# Designing a nanobody against a Synechocystis protein

The target is a polymerase nucleotidyl transferase domain-containing protein from Synechocystis: MATSNLFSQFTLADTLTKLRADLEKRYGDRLAKVILFGSQARGEAESTSDVDILVVLKGKVDPVAEINANSNWLSDFCLETEQLVNCLYLSDTDFAHEDTALLKNIRREGILL

The starting nanobody, numbered sequentially along its chain, is: QVQLVETGGGLVQPGGSLRLSCAASGFNFSIRRMGWARQVPGKGLEWVSYIYFDGSAKYQDSVKGRFTISRDNAKSTVYLQMNSLKPEDTAVYYCATSSRVDDGPDFMDSWGQGTQVTVSS

Co-folded model of the target and the binder:
Amino acid sequence: MATSNLFSQFTLADTLTKLRADLEKRYGDRLAKVILFGSQARGEAESTSDVDILVVLKGKVDPVAEINANSNWLSDFCLETEQLVNCLYLSDTDFAHEDTALLKNIRREGILL
Amino acid sequence: QVQLVETGGGLVQPGGSLRLSCAASGFNFSIRRMGWARQVPGKGLEWVSYIYFDGSAKYQDSVKGRFTISRDNAKSTVYLQMNSLKPEDTAVYYCATSSRVDDGPDFMDSWGQGTQVTVSS
Repeated sequence: MATSNLFSQFTLADTLTKLRADLEKRYGDRLAKVILFGSQARGEAESTSDVDILVVLKGKVDPVAEINANSNWLSDFCLETEQLVNCLYLSDTDFAHEDTALLKNIRREGILL
Repeated sequence: QVQLVETGGGLVQPGGSLRLSCAASGFNFSIRRMGWARQVPGKGLEWVSYIYFDGSAKYQDSVKGRFTISRDNAKSTVYLQMNSLKPEDTAVYYCATSSRVDDGPDFMDSWGQGTQVTVSS
């Protein structure tokens, strides 16, 4: 388990800045939105809380395939930052139209980065 | 409870400068988009500028090159440096943030009380 350090306590924004920069390199113009959700977005996070991210992409997206394609990069990212980051992937069309409990919560409580 | 408090408004001559400050509390400032809008007398509210959590910024064309938005996450404060002020910049300036996942200037949903900027000779 990664322990909190001074940067983690003061620099959730620094971790998210690196994350967004890395996602911009990976996806370029295809990257539509990066949304923080879960306990971090609600302001209820503890120092060991996961950082939950929804990555919204233009065009067709297979969410499971996208998780798998990013798993090595994300694992390295988590090791480098000592943060537990979880990413889900979805098309902008599905984000706009799907009505799952999770997506309703993200649209209500998420923070667009 | 979100609180946004603007300061720095006042009377200034054309060509002058002002720096607006907005102190924020009640939310995680360091990861939220912040912005400035203004209400010109006799007109509706119009966007001036907004800034993402990482410091990247967008500007309305009429202020681009004259105004600079910035943020200090350690102080939970957003700034608007206004240079080369013109009479048409006269307005009440409001600090804003968004709790929405929709991008763009129209989706700010929390506002300060505003600060008056008057540009007049």

Every structure and binding effect here is a model's prediction, not a measurement.

## 1. R33F, D54T and V101F

How does predicted affinity respond to R33F, D54T and V101F in the binder? It falls sharply.

Originally, R33 in CDR1 rests on target L112, and D54 in CDR2 grazes target T17 and R20. V101 in CDR3 sits in a pocket formed by target I35, F95, R107 and G110. Phenylalanine may overfill it, but the variant has no reliable pose to check.

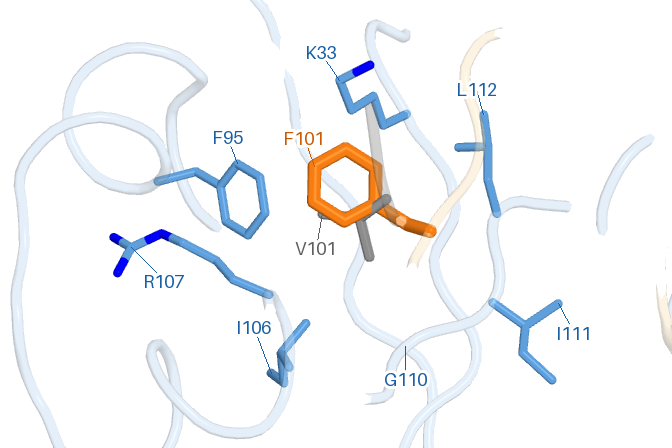
V101F near target F95, R107 and L112, with the old side chain gray, the new one orange and target residues blue. Only one of the repeated predictions is pictured each time, with dashes for its possible hydrogen bonds; only those that persist from model to model count as bonds in the text.

## 2. R33Y, F53L and D102L

Are R33Y, F53L and D102L a downgrade from the running best, still the starting design? Yes, a large predicted downgrade.

F53 lies against target L16 and T17 on a helix and L113 in the terminal loop, while D102 skims target K33 and L112. The variant is greasier and loses the charges at 33 and 102, but without a dependable pose no replacement can be singled out.

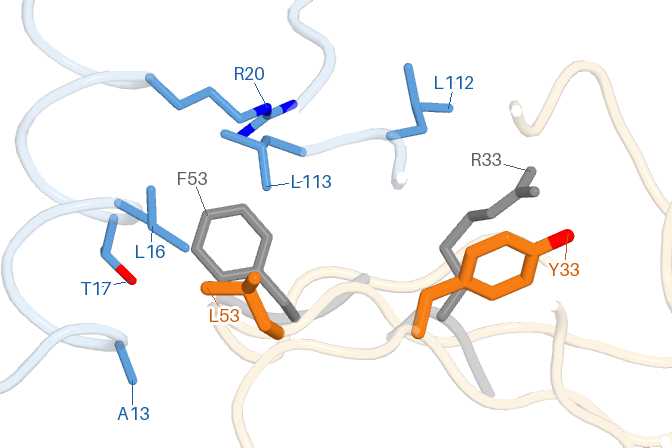
F53L and R33Y near target L16, T17, L112 and L113.

## 3. S30N, D54G and S99N

Is a colleague right that S30N, D54G and S99N weaken binding? Yes, predicted binding is much poorer.

All three original residues are peripheral: S30 brushes target A13, D54 target T17 and R20, and S99 target R108 and G110. Such light contacts do not explain why the model now fails to place the binder confidently.

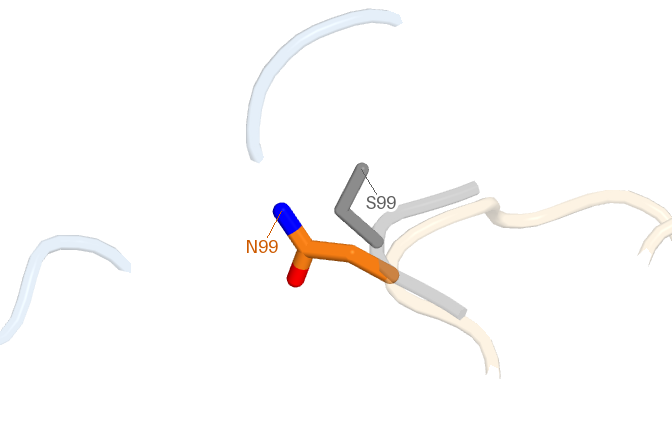
S99N, with no target residue close enough to be drawn.

## 4. N28L, Y52W and R100I

What do N28L, Y52W and R100I do to predicted affinity? It drops steeply.

Binder N28, Y52 and R100 only graze target L12, L113 and L112, respectively. Hydrophobic replacements could in principle grip these leucines, but no convincing complex emerges.

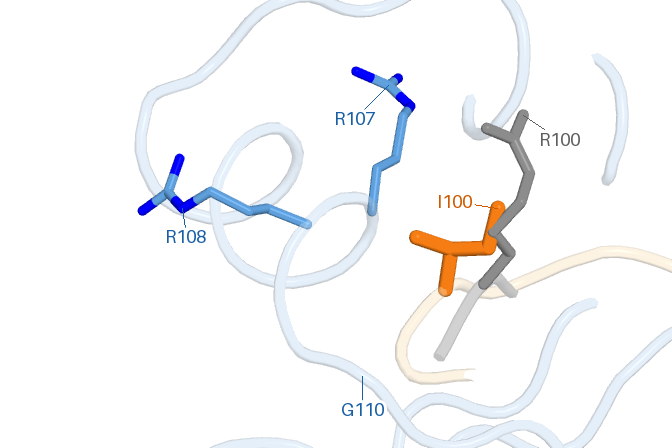
R100I near target R107, R108 and G110.

## 5. N28L, S30V and R33I

Should N28L, S30V and R33I count as a downgrade? Yes, a severe one in the prediction.

These replacements make CDR1 more hydrophobic where it skims target L12 and A13 and leans on target L112. The binder's placement becomes uncertain, leaving the cause open, and the starting design remains the running best.

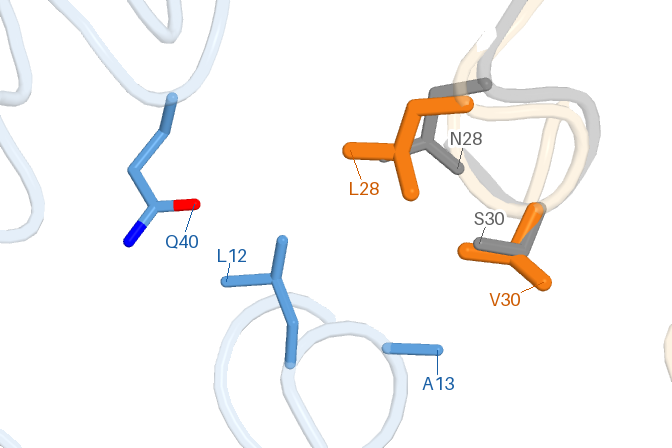
N28L and S30V near target L12 and A13.

## 6. F53I, D54E and V101I

Does the variant with F53I, D54E and V101I bind more poorly, as a colleague suspects? No, it is predicted to bind more strongly, and all three are carried forward.

I53 keeps phenylalanine's contacts and adds target R20, which binder Y52 now meets too. E54, a carbon longer than aspartate, forms a salt bridge with R20 and packs on target T17 and A21, though it nears the negative target E24. I101 keeps the backbone hydrogen bond to target K33 and extends to target I106 and L112. These gains seem to outweigh packing lost by binder I31 and D103, but the credit cannot be divided here.

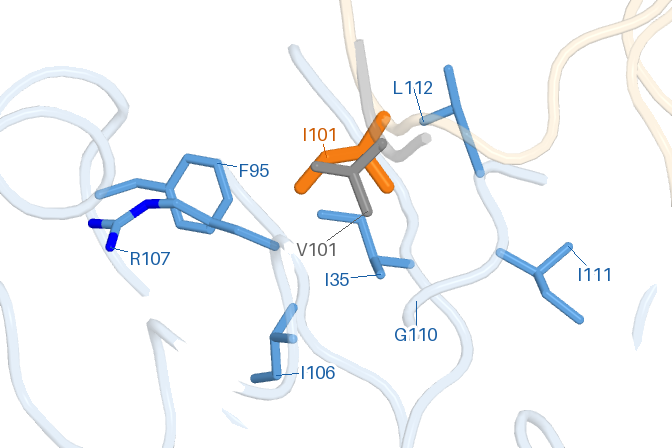
V101I among target I35, F95, I106, R107 and L112.

## 7. R33W, S56E and R100M

Which way does predicted affinity move with R33W, S56E and R100M? Down, by a wide margin.

In the running best, R33 packs on target L112, R100 brushes it, and S56 grazes target R20. Glutamate at 56 might pair with R20 or be repelled by target E24, but no trustworthy pose settles the matter.

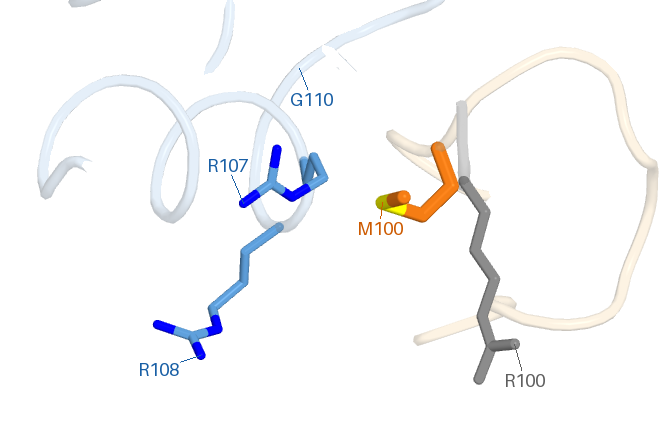
R100M near target R107, R108 and G110.

## 8. Y52L, I53V and I101L

Are the conservative-looking Y52L, I53V and I101L a downgrade? Yes, the predicted loss is large.

L52 still meets target R20, and L101 keeps the pocket contacts while adding target I111. The shorter V53, however, lets go of target L16 and T17. That is a plausible cause, though the other replacements may contribute.

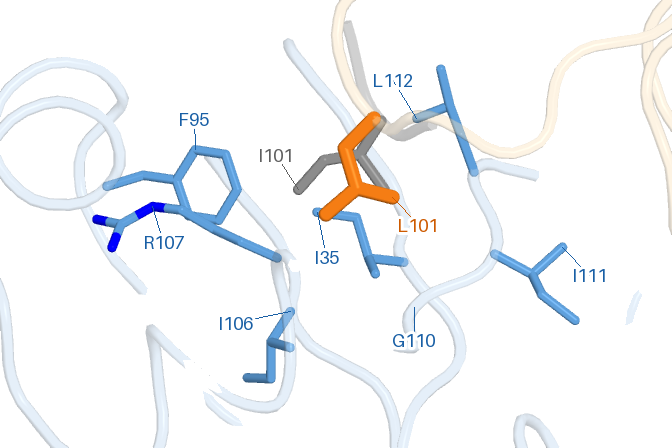
I101L among target I35, F95, I111 and L112.

## 9. Y52R

A colleague expects Y52R to bind more poorly than the running best; does it? Yes, predicted binding is weaker.

Like tyrosine, R52 packs against target R20, but it brings positive charge beside positive charge. Binder I53 also loses its contact with R20. Repulsion probably makes arginine the poorer neighbor.

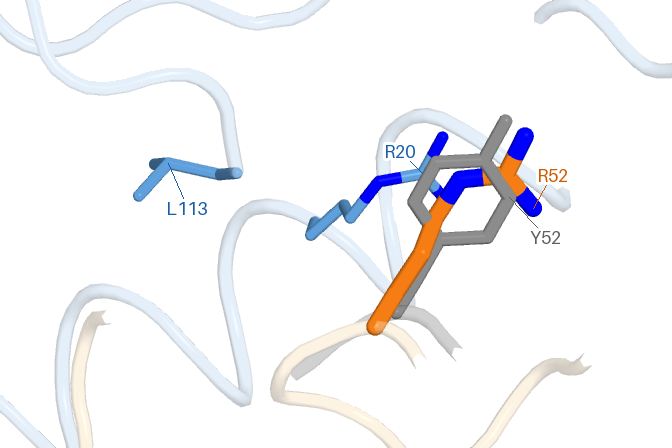
Y52R beside target R20 and L113.

## 10. S56L

How does S56L change predicted affinity? It rises, and this variant becomes the running best.

Serine only grazes target R20, whereas leucine packs against target E24, presumably along the carbon stem of its side chain. Binder R33 also gains a hydrogen bond to the backbone of target L113, at the price of approaching the positive R20. Either new contact could underlie the gain.

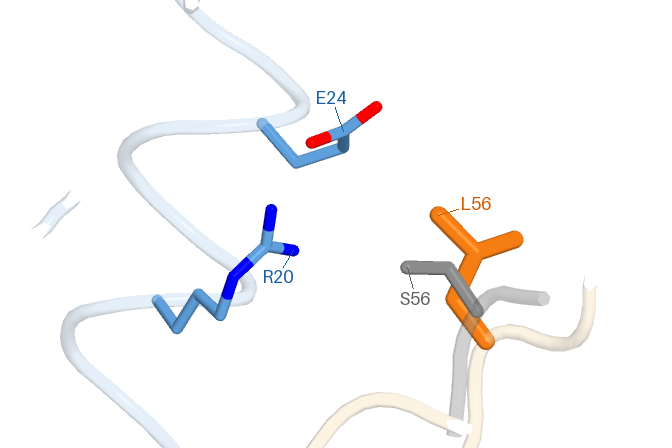
S56L beside target R20 and E24.

## 11. I31F, I53P and L56E

Would I31F, I53P and L56E be a downgrade? Yes, a major predicted downgrade.

All three positions face one target helix: I31 meets A13 and L16, I53 meets L16, T17 and R20, and L56 meets E24. A bulky ring, a rigid proline and an acid near E24 could each disturb the fit, but no firm pose distinguishes them.

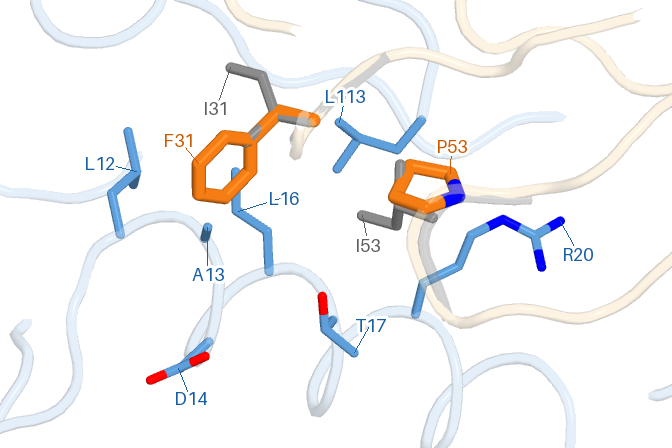
I31F and I53P laid onto the earlier design's pose, near target A13, L16, T17 and R20.

## 12. P105E

Is it true, as a colleague thinks, that P105E impairs binding? No, predicted binding is comparable.

Neither proline nor glutamate at this CDR3 position makes steady contact with the target, which probably explains the indifference. The running best keeps P105.

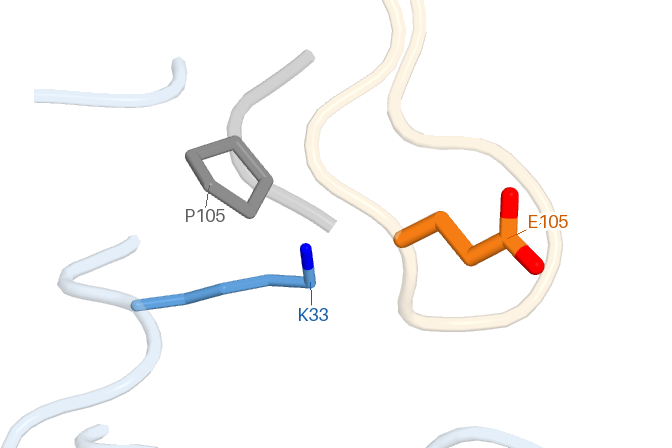
P105E near target K33, with the old binder laid onto the new pose.

## 13. I31F, R32E and I101V

What becomes of predicted affinity with I31F, R32E and I101V? It falls a long way.

The variant enlarges residue 31 against target A13 and L16, reverses the charge of R32 beside target I111, and shortens residue 101 in its pocket. No reliable pose results. I31F also appears in step 11, which makes it suspect without isolating it.

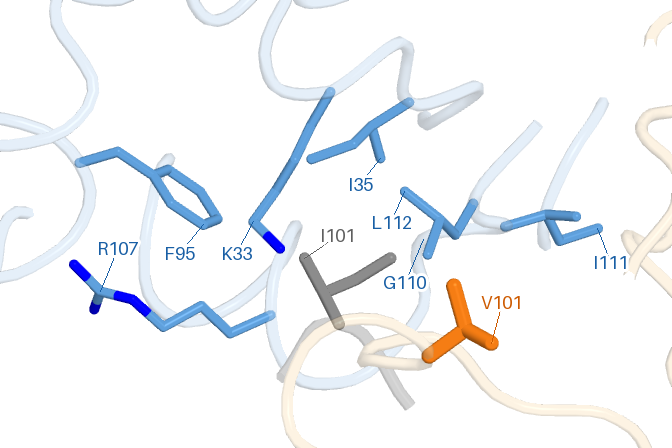
I101V laid onto the earlier design's pose, among target I35, F95, R107 and L112.

## 14. L56S, S99T and R100Y

Is the variant with L56S, S99T and R100Y a downgrade? No, it is a predicted upgrade and the new running best.

R100 has no steady contact, but Y100 packs on target R107 and R108. An uncharged aromatic ring can lie against arginines where another arginine would be repelled. T99 only brushes that area, and the restored S56 gives up leucine's packing on target E24.

Binder R32 now packs on target I111, and backbone hydrogen bonds join binder R33 to target L112 and binder I101 to target R107. R33 also leaves target R20 and loses its bond to target L113. Tyrosine is the likeliest contributor, though it is never tested alone.

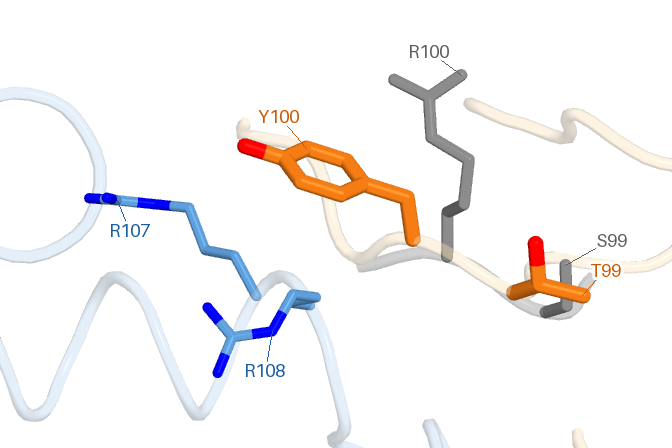
R100Y and S99T beside target R107 and R108.

## 15. E54G

Does E54G bind more poorly, as a colleague believes? Yes, far more poorly in the prediction.

Glycine loses the salt bridge with target R20 and the packing on target A21, and scarcely reaches target T17. Binder Y100 also slips off target R107. A new hydrogen bond from binder S56 to target E24 does not compensate, so glutamate appears well worth its proximity to E24.

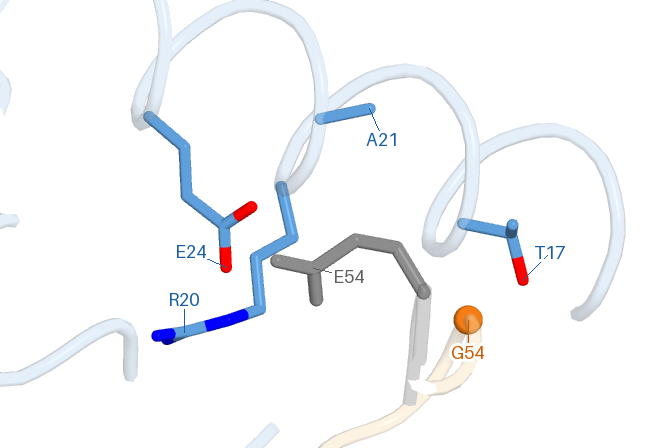
E54G near target T17, R20, A21 and E24.

## 16. I53F

How does predicted affinity change with I53F, a return to the starting residue? It falls sharply.

Phenylalanine still touches target L16, T17 and L113, but not R20. Its binder neighbors suffer too: Y52 loses R20, E54 loses T17, and R33 loses its backbone bond to target L112. CDR3 regains contacts with target K33 and L112, to little avail. The ring may hold CDR2 in a poorer position than isoleucine does.

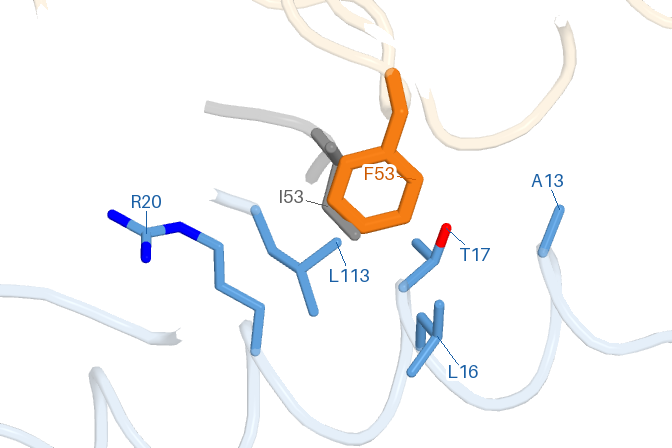
I53F near target L16, T17, R20 and L113.

## What this target wants from a binder

The overall best design comes from step 14 and carries F53I, D54E, S99T, R100Y and V101I. It has a confidently modelled interface and is predicted to bind far better than the start.

Its sequence is: QVQLVETGGGLVQPGGSLRLSCAASGFNFSIRRMGWARQVPGKGLEWVSYIYIEGSAKYQDSVKGRFTISRDNAKSTVYLQMNSLKPEDTAVYYCATSTYIDDGPDFMDSWGQGTQVTVSS

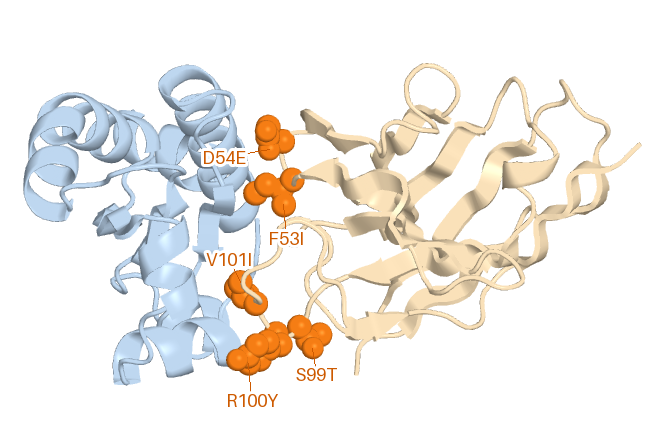
The final complex, with the target pale blue, the binder pale orange and side chains that differ from the start as orange spheres.

The predictions favor a close fit between CDR2 and the target helix bearing L16 to E24. Position 53 does best with isoleucine, which spans target L16, T17, R20 and L113. Position 54 favors an acid long enough to pair with target R20, and position 52 an uncharged ring beside it. Leucine at 56 helps in one step but is dispensable.

In CDR3, the predictions favor isoleucine at 101, in the pocket by target I35 and F95, and tyrosine at 100, against target R107 and R108, though neither is tested alone. In CDR1, I31, R32 and R33 are best kept against target A13, L16, I111 and L112, since every variant altering them, always alongside other replacements, fares much worse.

The clearest predicted liabilities are positive charge at 52, phenylalanine at 53 and loss of the side chain at 54. Added hydrophobicity at the rim is no dependable gain, and a position with no steady contact, such as 105, appears to offer little.